Researcher: The target is an oncomodulin-like protein from Neobatrachia, possibly a single domain of it, and the binder is a nanobody.

Target sequence: MYKNTYYTENTGSRYKMTSYLSECNIDAALSECKEPGTFKAMKFFRTSEISKLAPAQVKEIFKLLDSNGDESLDKEDVAVFLQKFQSTARSLTDQEICGFFAEGDPNNDGKIGVNEFQDMVLKSAKE

Starting nanobody: EVQLVESGGGLVKPGGSLRLSCAASGFLDDILLMAWFRQAPGKEREFVSAIFVGGITFYVDSVKGRFTISRDNAKNSLYLQMNSLRAEDTAVYYCAALRPGRTFSNEGDYWGQGTLVTVSS

Predicted complex (target, then binder):
């Protein structure tokens, strides 16, 4: 039983991300979208170099973003997207979340599956 | 070319209701979502609500529970039902539309001319 330790799914995600991404690239991507309203998923994927990961590694990134392990990203998962890379990062604005879904939810069901996420990452590599 | 025309704005007392409409015309088969933005005097245009073609909706926190966005695909119309209006809801309300693959921002693909909503005693 964990005593005196209560934390969100965001705690500890950064160190797992560094298994796939350099801290330098993570920090650069976070810096580019520090101000509310400046986050764009395609740019974040390029700067962090998520766009260069193999499909299996992209799937591992997806698992770290998927807080409840149901193999999809919902609105709440996307809202805290940046916090998975640095626990003190801001939440995304409602407009930024909507934009993320505009990029990744072609079925319009309010969830982004691993295949849709991989398609987003692939698209970012081609841009 | 898509054209968007808002209507339904007006003067209403606090606690009142208004229903905004946005009529869309032109080539609509590539529209991913439609949205409402608003701009109060002296402030930047801000996001209010969006609805995707598949029905998922988004709302800024300040309007949740009070505003309802909807679409009528047969009429190519977007609506915003605004209840429990407050003075801070006073703004010009803009209808916007976004095509797939575009960045969702205050600079959306297509914008209407706006309709004024004034909430005042």
């Amino acid at each position: 039983m964990y005593k005196n330790t209560y934390y969100t799914e965001n705690t500890g995600s950064r160190y797992k991300m560094t298994s796939y991404l350099s801290e330098c690239n993570i920090d650069a991507a976070l810096s580019e979208c520090k101000e509310p309203g400046t986050f764009k998923a395609m740019k974040f994927f390029r700067t962090s170099e998520i766009s260069k990961l193999a499909p299996a590694q992209v799937k591992e990134i997806f698992k770290l973003l998927d807080s409840n392990g149901d193999e999809s990203l919902d609105k709440e998962d996307v809202a805290v997207f940046l916090q998975k890379f640095q626990s003190t990062a801001r939440s995304l604005t409602d407009q930024e979340i909507c934009g993320f879904f505009a990029e990744g939810d072609p079925n319009n069901d309010g969830k982004i599956g691993v295949n849709e996420f991989q398609d987003m990452v692939l698209k970012s590599a081609k841009e | 070319e898509v054209q968007l025309v808002e209507s339904g704005g007006g003067l209403v007392k606090p606690g009142g209701s208004l229903r905004l409409s946005c009529a869309a015309s032109g080539f609509l088969d590539d529209i991913l979502l439609m949205a409402w933005f608003r701009q109060a005097p002296g402030k930047e245009r801000e996001f209010v609500s969006a609805i995707f073609v598949g029905g998922i909706t988004f709302y800024v926190d300040s309007v949740k529970g009070r505003f309802t966005i909807s679409r009528d695909n047969a009429k190519n119309s977007l609506y915003l039902q605004m209840n429990s209006l407050r003075a801070e809801d006073t703004a010009v309300y803009y209808c916007a539309a976004l095509r797939p693959g575009r960045t969702f921002s205050n600079e959306g693909d297509y914008w209407g001319q706006g309709t004024l909503v004034t909430v005042s005693s």

Where does the nanobody sit?

Modeller: Mainly against the target's helical stretch from D94 to E103, with K75 and the loop from D105 to G110 alongside. Numbering is sequential along each chain, with no antibody scheme. All structures and outcomes here are computed rather than measured, and real binding may differ.

Researcher: Binder I56 in CDR2 grazes target G110, and T103 in CDR3 rests on target K40. Is the I56->G, T103->Y variant a stronger binder than the starting design, our reference?

Modeller: No, it is predicted to be weaker. Y103 meets target K40 and E103 and hydrogen-bonds to the A41 backbone, but G56 only brushes target N108, and binder F104 loses target G99. Either mutation could be responsible.

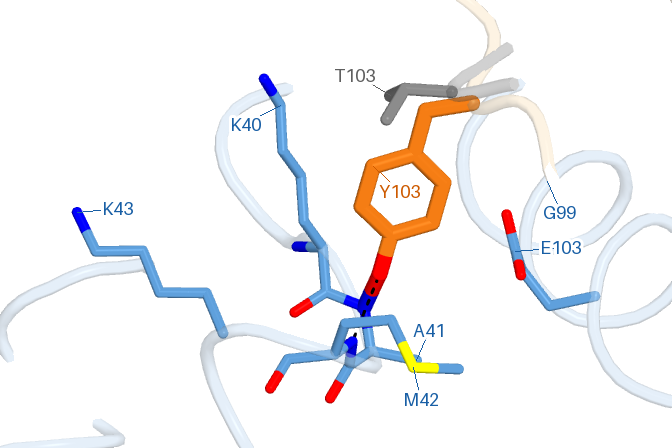
T103->Y, with the old side chain gray, the new one orange, and target residues including K40, A41 and E103 blue. In every panel, a dashed line is a polar contact in that particular model; the text follows the consensus of the predictions, so the two can differ.

Researcher: Binder F52 in CDR2 lies against target C98, F101 and A102, while N106 in CDR3 has no steady partner. Should F52->T with N106->D bind worse than the reference?

Modeller: Yes, far worse in the prediction. T52 only skims target N108, D106 makes no lasting contact, and binder F104 loses target G99. Small, polar threonine probably leaves the hydrophobic patch uncovered, though its effect isn't isolated.

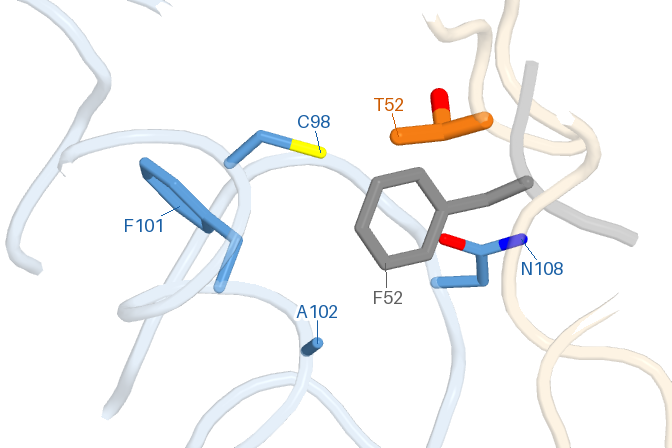
F52->T beside target C98, F101, A102 and N108.

Researcher: Binder I56 grazes target G110, and S105 in CDR3 grazes target Q95. Should I worry that I56->L with S105->N might wreck binding?

Modeller: No, the pair is predicted to enhance it, and both mutations enter the reference. L56 settles against target F101 and G110, while N105 has no steady contact. Leucine branches farther from the backbone and may reach F101 more easily, but either change could contribute.

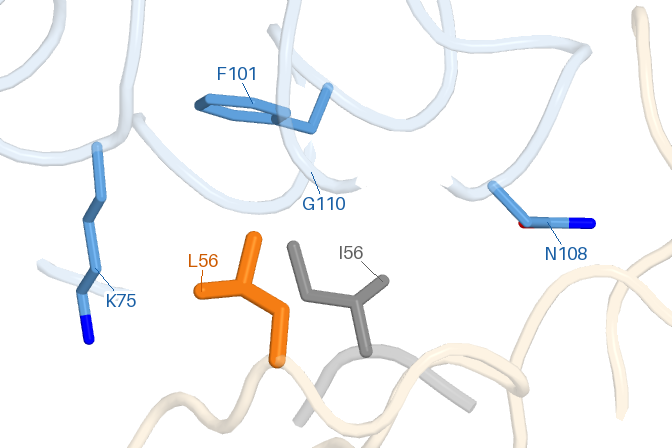
I56->L near target F101, N108 and G110.

Researcher: Binder F52 covers target C98, F101 and A102. Predict the outcome of F52->Y on complex formation.

Modeller: It is predicted to be disfavoured relative to the reference. Y52 touches target F101 and N108 and hydrogen-bonds to the A102 backbone, but leaves C98, and binder L56 loses target F101. Accommodating the hydroxyl may disturb the nonpolar packing.

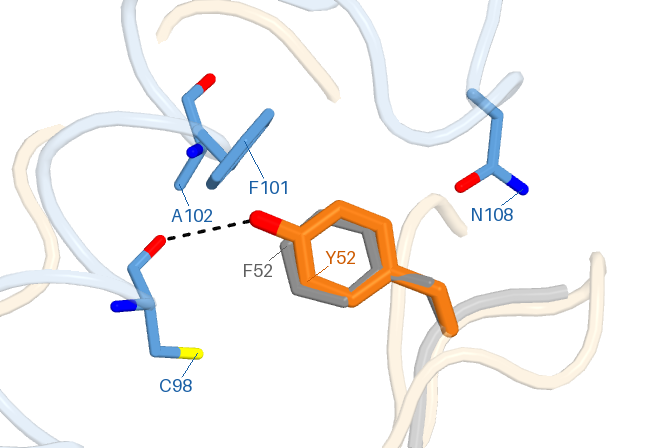
F52->Y with target C98, F101, A102 and N108.

Researcher: At that same patch, does F52->R bring about stronger binding than the reference?

Modeller: No, predicted binding weakens. R52 keeps target F101, forms a salt bridge with D105, and hydrogen-bonds to N108 and the D105 backbone. These polar gains apparently don't repay the lost packing on target C98 and A102.

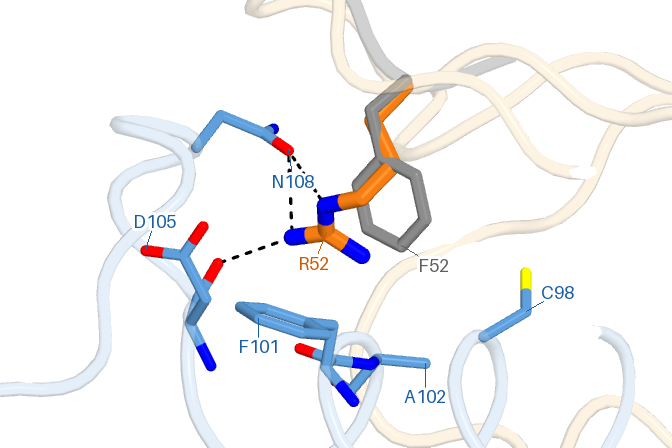
F52->R among target F101, D105 and N108.

Researcher: Binder L32 in CDR1 touches target A102, and F58 in CDR2 lies across target K75, D94, I97 and C98. Which describes L32->F with F58->V: stronger than the reference, or weaker?

Modeller: Much weaker, as predicted. The nanobody has no reliable placement, so new contacts can't be read. Valine is probably too short to replace the ring, though the bulkier F32 may also interfere.

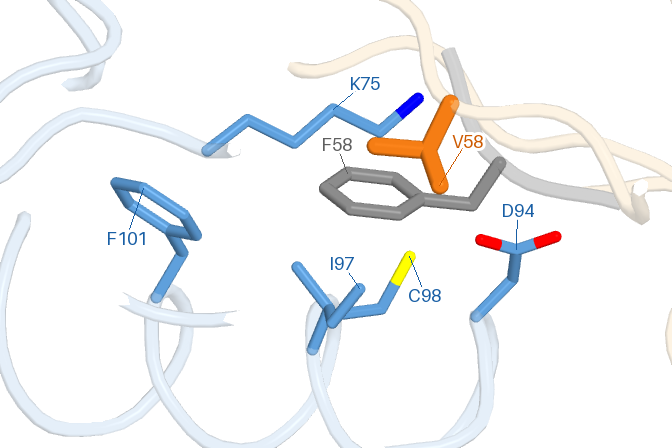
F58->V with target K75, D94, I97, C98 and F101.

Researcher: Binder A50 in CDR2 just reaches target C98, and binder T103 brushes target E103. Is the A50->Y, T103->S variant stronger than the reference?

Modeller: No, it is expected to be far weaker, and its position on the target is uncertain. Tyrosine may crowd a space that suits alanine, but the serine's part is unknown.

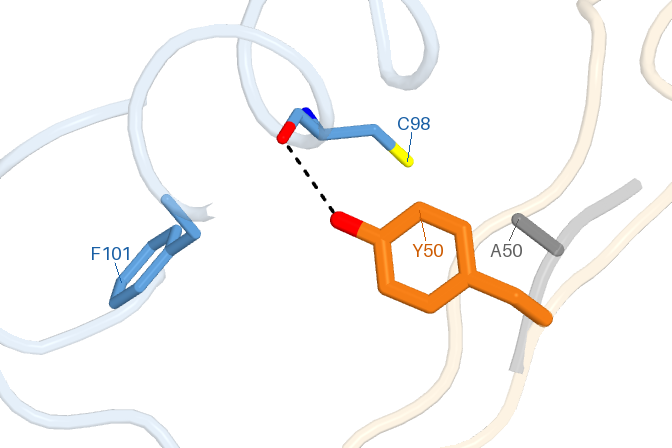
A50->Y beside target C98 and F101.

Researcher: The backbone of binder Y59 in CDR2 hydrogen-bonds to target D94. In deciding what to keep, should we expect Y59->D to bind worse?

Modeller: Yes, it is predicted to be worse than the reference. The hydrogen bond gives way to a glancing contact, binder F58 loses target D94, and binder D61 now lies near that aspartate. Repulsion between negative charges is a likely cause.

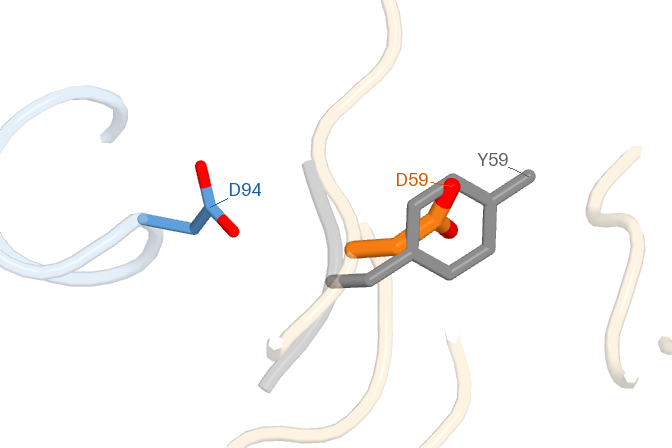
Y59->D next to target D94.

Researcher: Binder L56 rests on target F101 and G110, and binder F58 on target K75, D94, I97 and C98. I'm worried L56->E with F58->V might wreck binding. Should I be?

Modeller: Yes, binding is predicted to fall far below the reference, with no dependable arrangement of the complex. Putting a charge at one hydrophobic contact while shrinking another plausibly removes too much packing.

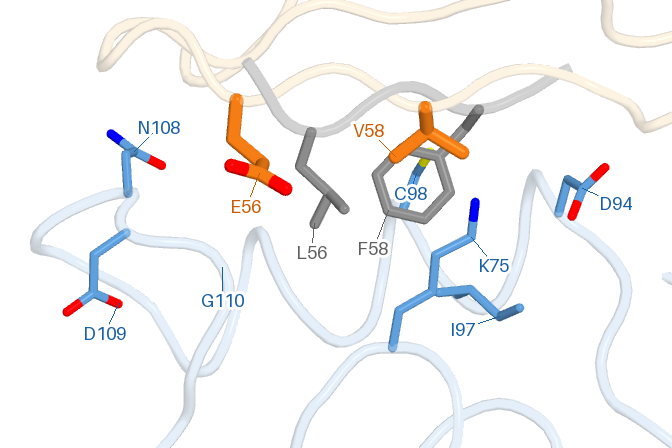
L56->E and F58->V with target residues including K75, I97, C98 and G110.

Researcher: Given those same contacts of binder F58, predict the outcome of F58->K alone on complex formation.

Modeller: It is predicted to be strongly disfavoured against the reference, and the nanobody can't be placed with confidence. This isolates position 58. Lysine lacks the flat ring that seems to fit there, and target K75 may repel it.

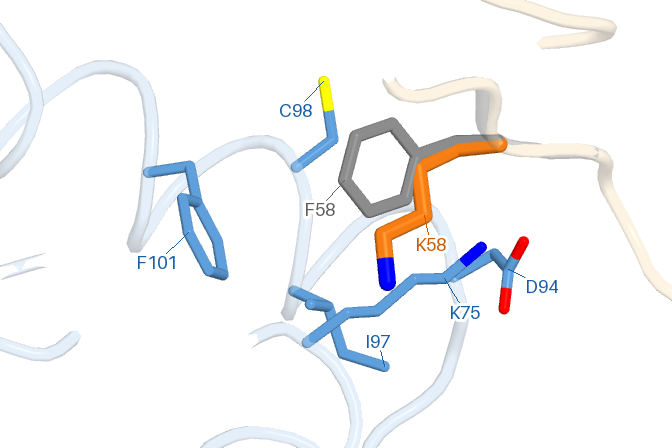
F58->K laid onto the earlier design's pose, near target K75, I97 and C98.

Researcher: Binder A50 grazes target C98, and L98 in CDR3 grazes target A102. Does A50->P with L98->D give stronger binding than the reference?

Modeller: No, modelled binding weakens. Binder P50 and framework F47 gain packing on target C98. However, the backbone hydrogen bonds from binder T57 to target K75 and binder Y59 to target D94 disappear, as does framework K64's salt bridge to D94. Proline may distort the CDR2 strand, or the new aspartate may be poorly accommodated.

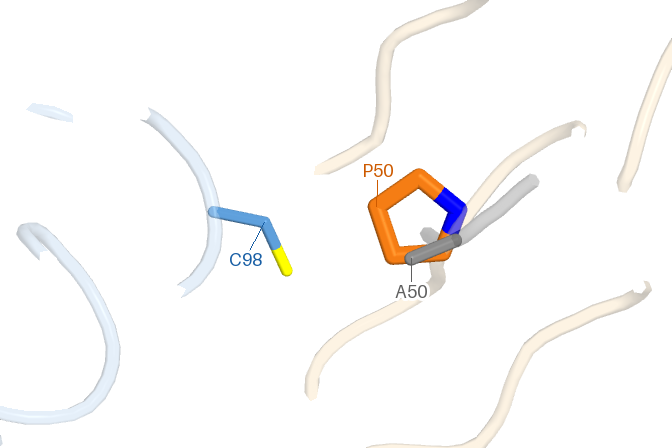
A50->P beside target C98.

Researcher: Binder L32 sits on target A102, and binder F58 spans target K75, D94, I97 and C98. Is L32->T with F58->L better described as stronger or weaker than the reference?

Modeller: Far weaker by prediction, with no trustworthy binding geometry. Hydrophobicity alone may not suffice at position 58, although replacing L32 could also cost packing.

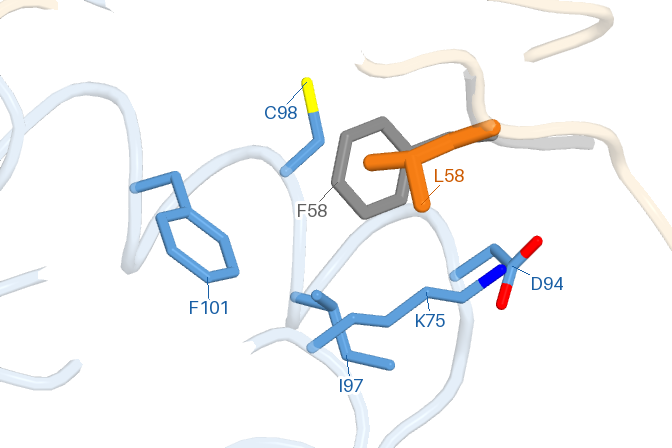
F58->L with target K75, D94, I97, C98 and F101.

Researcher: L56->K with F58->H replaces the binder's leucine on target F101 and G110, along with that same phenylalanine. Is this variant stronger than the reference?

Modeller: No, it is computed to be much weaker, and no clear docking emerges. Histidine is aromatic but smaller and more polar, and lysine brings charge to a nonpolar contact. Either might undermine the fit.

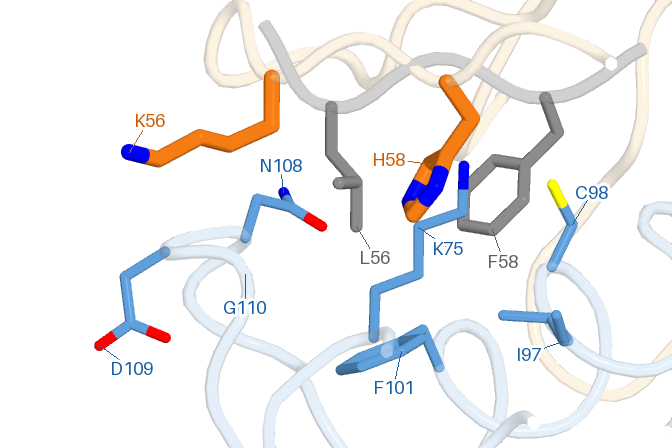
L56->K and F58->H near target K75, C98, F101 and G110.

Researcher: Binder P100 in CDR3 has no consistent contact with the target. May I ask whether P100->R should bind worse than the reference?

Modeller: No, it is expected to bind better, and it becomes the reference. R100 forms a salt bridge with target D105, binder F52 gains target P106, and binder F104 makes a backbone hydrogen bond to target E103. Arginine here seems to reach the acidic loop without sacrificing hydrophobic packing, unlike at position 52.

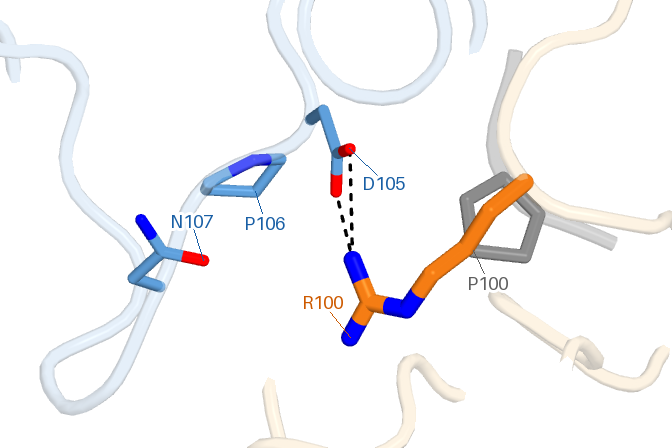
P100->R beside target D105, P106 and N107.

Researcher: Binder F52 now covers target C98, F101, A102 and P106, while binder L98 brushes target A102. Should I fear that F52->M with L98->F will ruin binding?

Modeller: No, predicted binding improves, and both mutations join the reference. M52 packs only against target F101, and F98 has no stable partner. Binder V53 gains target N108, while binder R100 trades its salt bridge for a hydrogen bond to the target P106 backbone. Binder F104 loses target A102 and E103. Methionine keeps the position nonpolar, but these contacts don't readily explain the gain.

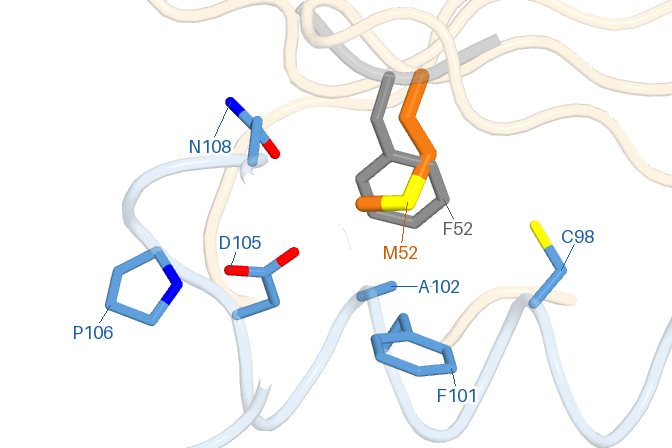
F52->M amid target C98, F101, A102, P106 and N108.

Researcher: Binder G54 in CDR2 skims target N108, and binder F58 contacts target K75, D94, I97, C98 and F101. Predict the outcome of G54->Q with F58->K on complex formation.

Modeller: It is predicted to be heavily disfavoured compared with the reference, with the placement unresolved. F58->K did similar harm alone, so it probably suffices, leaving glutamine's effect unknown.

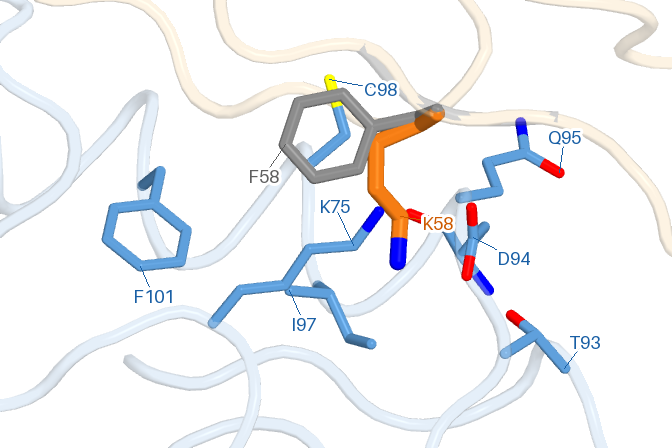
F58->K overlaid on the earlier design's pose, with target K75, D94, I97, C98 and F101.

Researcher: Which design comes out best overall?

Modeller: The one carrying F52->M, I56->L, L98->F, P100->R and S105->N. It is predicted to bind far better than the start, with a confidently modelled interface.

Final sequence: EVQLVESGGGLVKPGGSLRLSCAASGFLDDILLMAWFRQAPGKEREFVSAIMVGGLTFYVDSVKGRFTISRDNAKNSLYLQMNSLRAEDTAVYYCAAFRRGRTFNNEGDYWGQGTLVTVSS

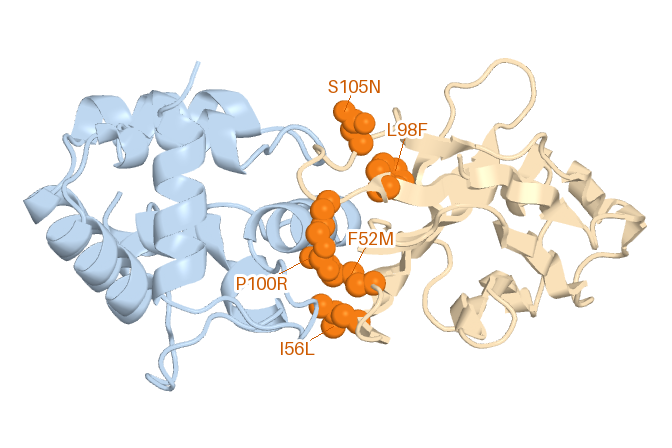
The final complex, with the target pale blue, the binder pale orange and side chains that differ from the start as orange spheres.

Researcher: What does this target want from a binder?

Modeller: The predictions favour nonpolar cover around target C98, F101 and A102. On the binder, that means phenylalanine at 58, where every variant with a replacement fares far worse, leucine at 56, and methionine or phenylalanine at 52. Binder L32, F47 and F104 extend the packing along the helix.

Polar contacts suit the edges: the binder's T57 and Y59 backbones meet target K75 and D94 respectively, binder K64 pairs with target D94, and arginine at 100 reaches the target's loop.

The predictions argue against polar or charged side chains at binder positions 52 and 58, and aspartate at 59. Less certainly, because those mutations come in pairs, they discourage glycine or charge at 56 and tyrosine or proline at 50. They favour adding polar contacts where the hydrophobic packing stays intact.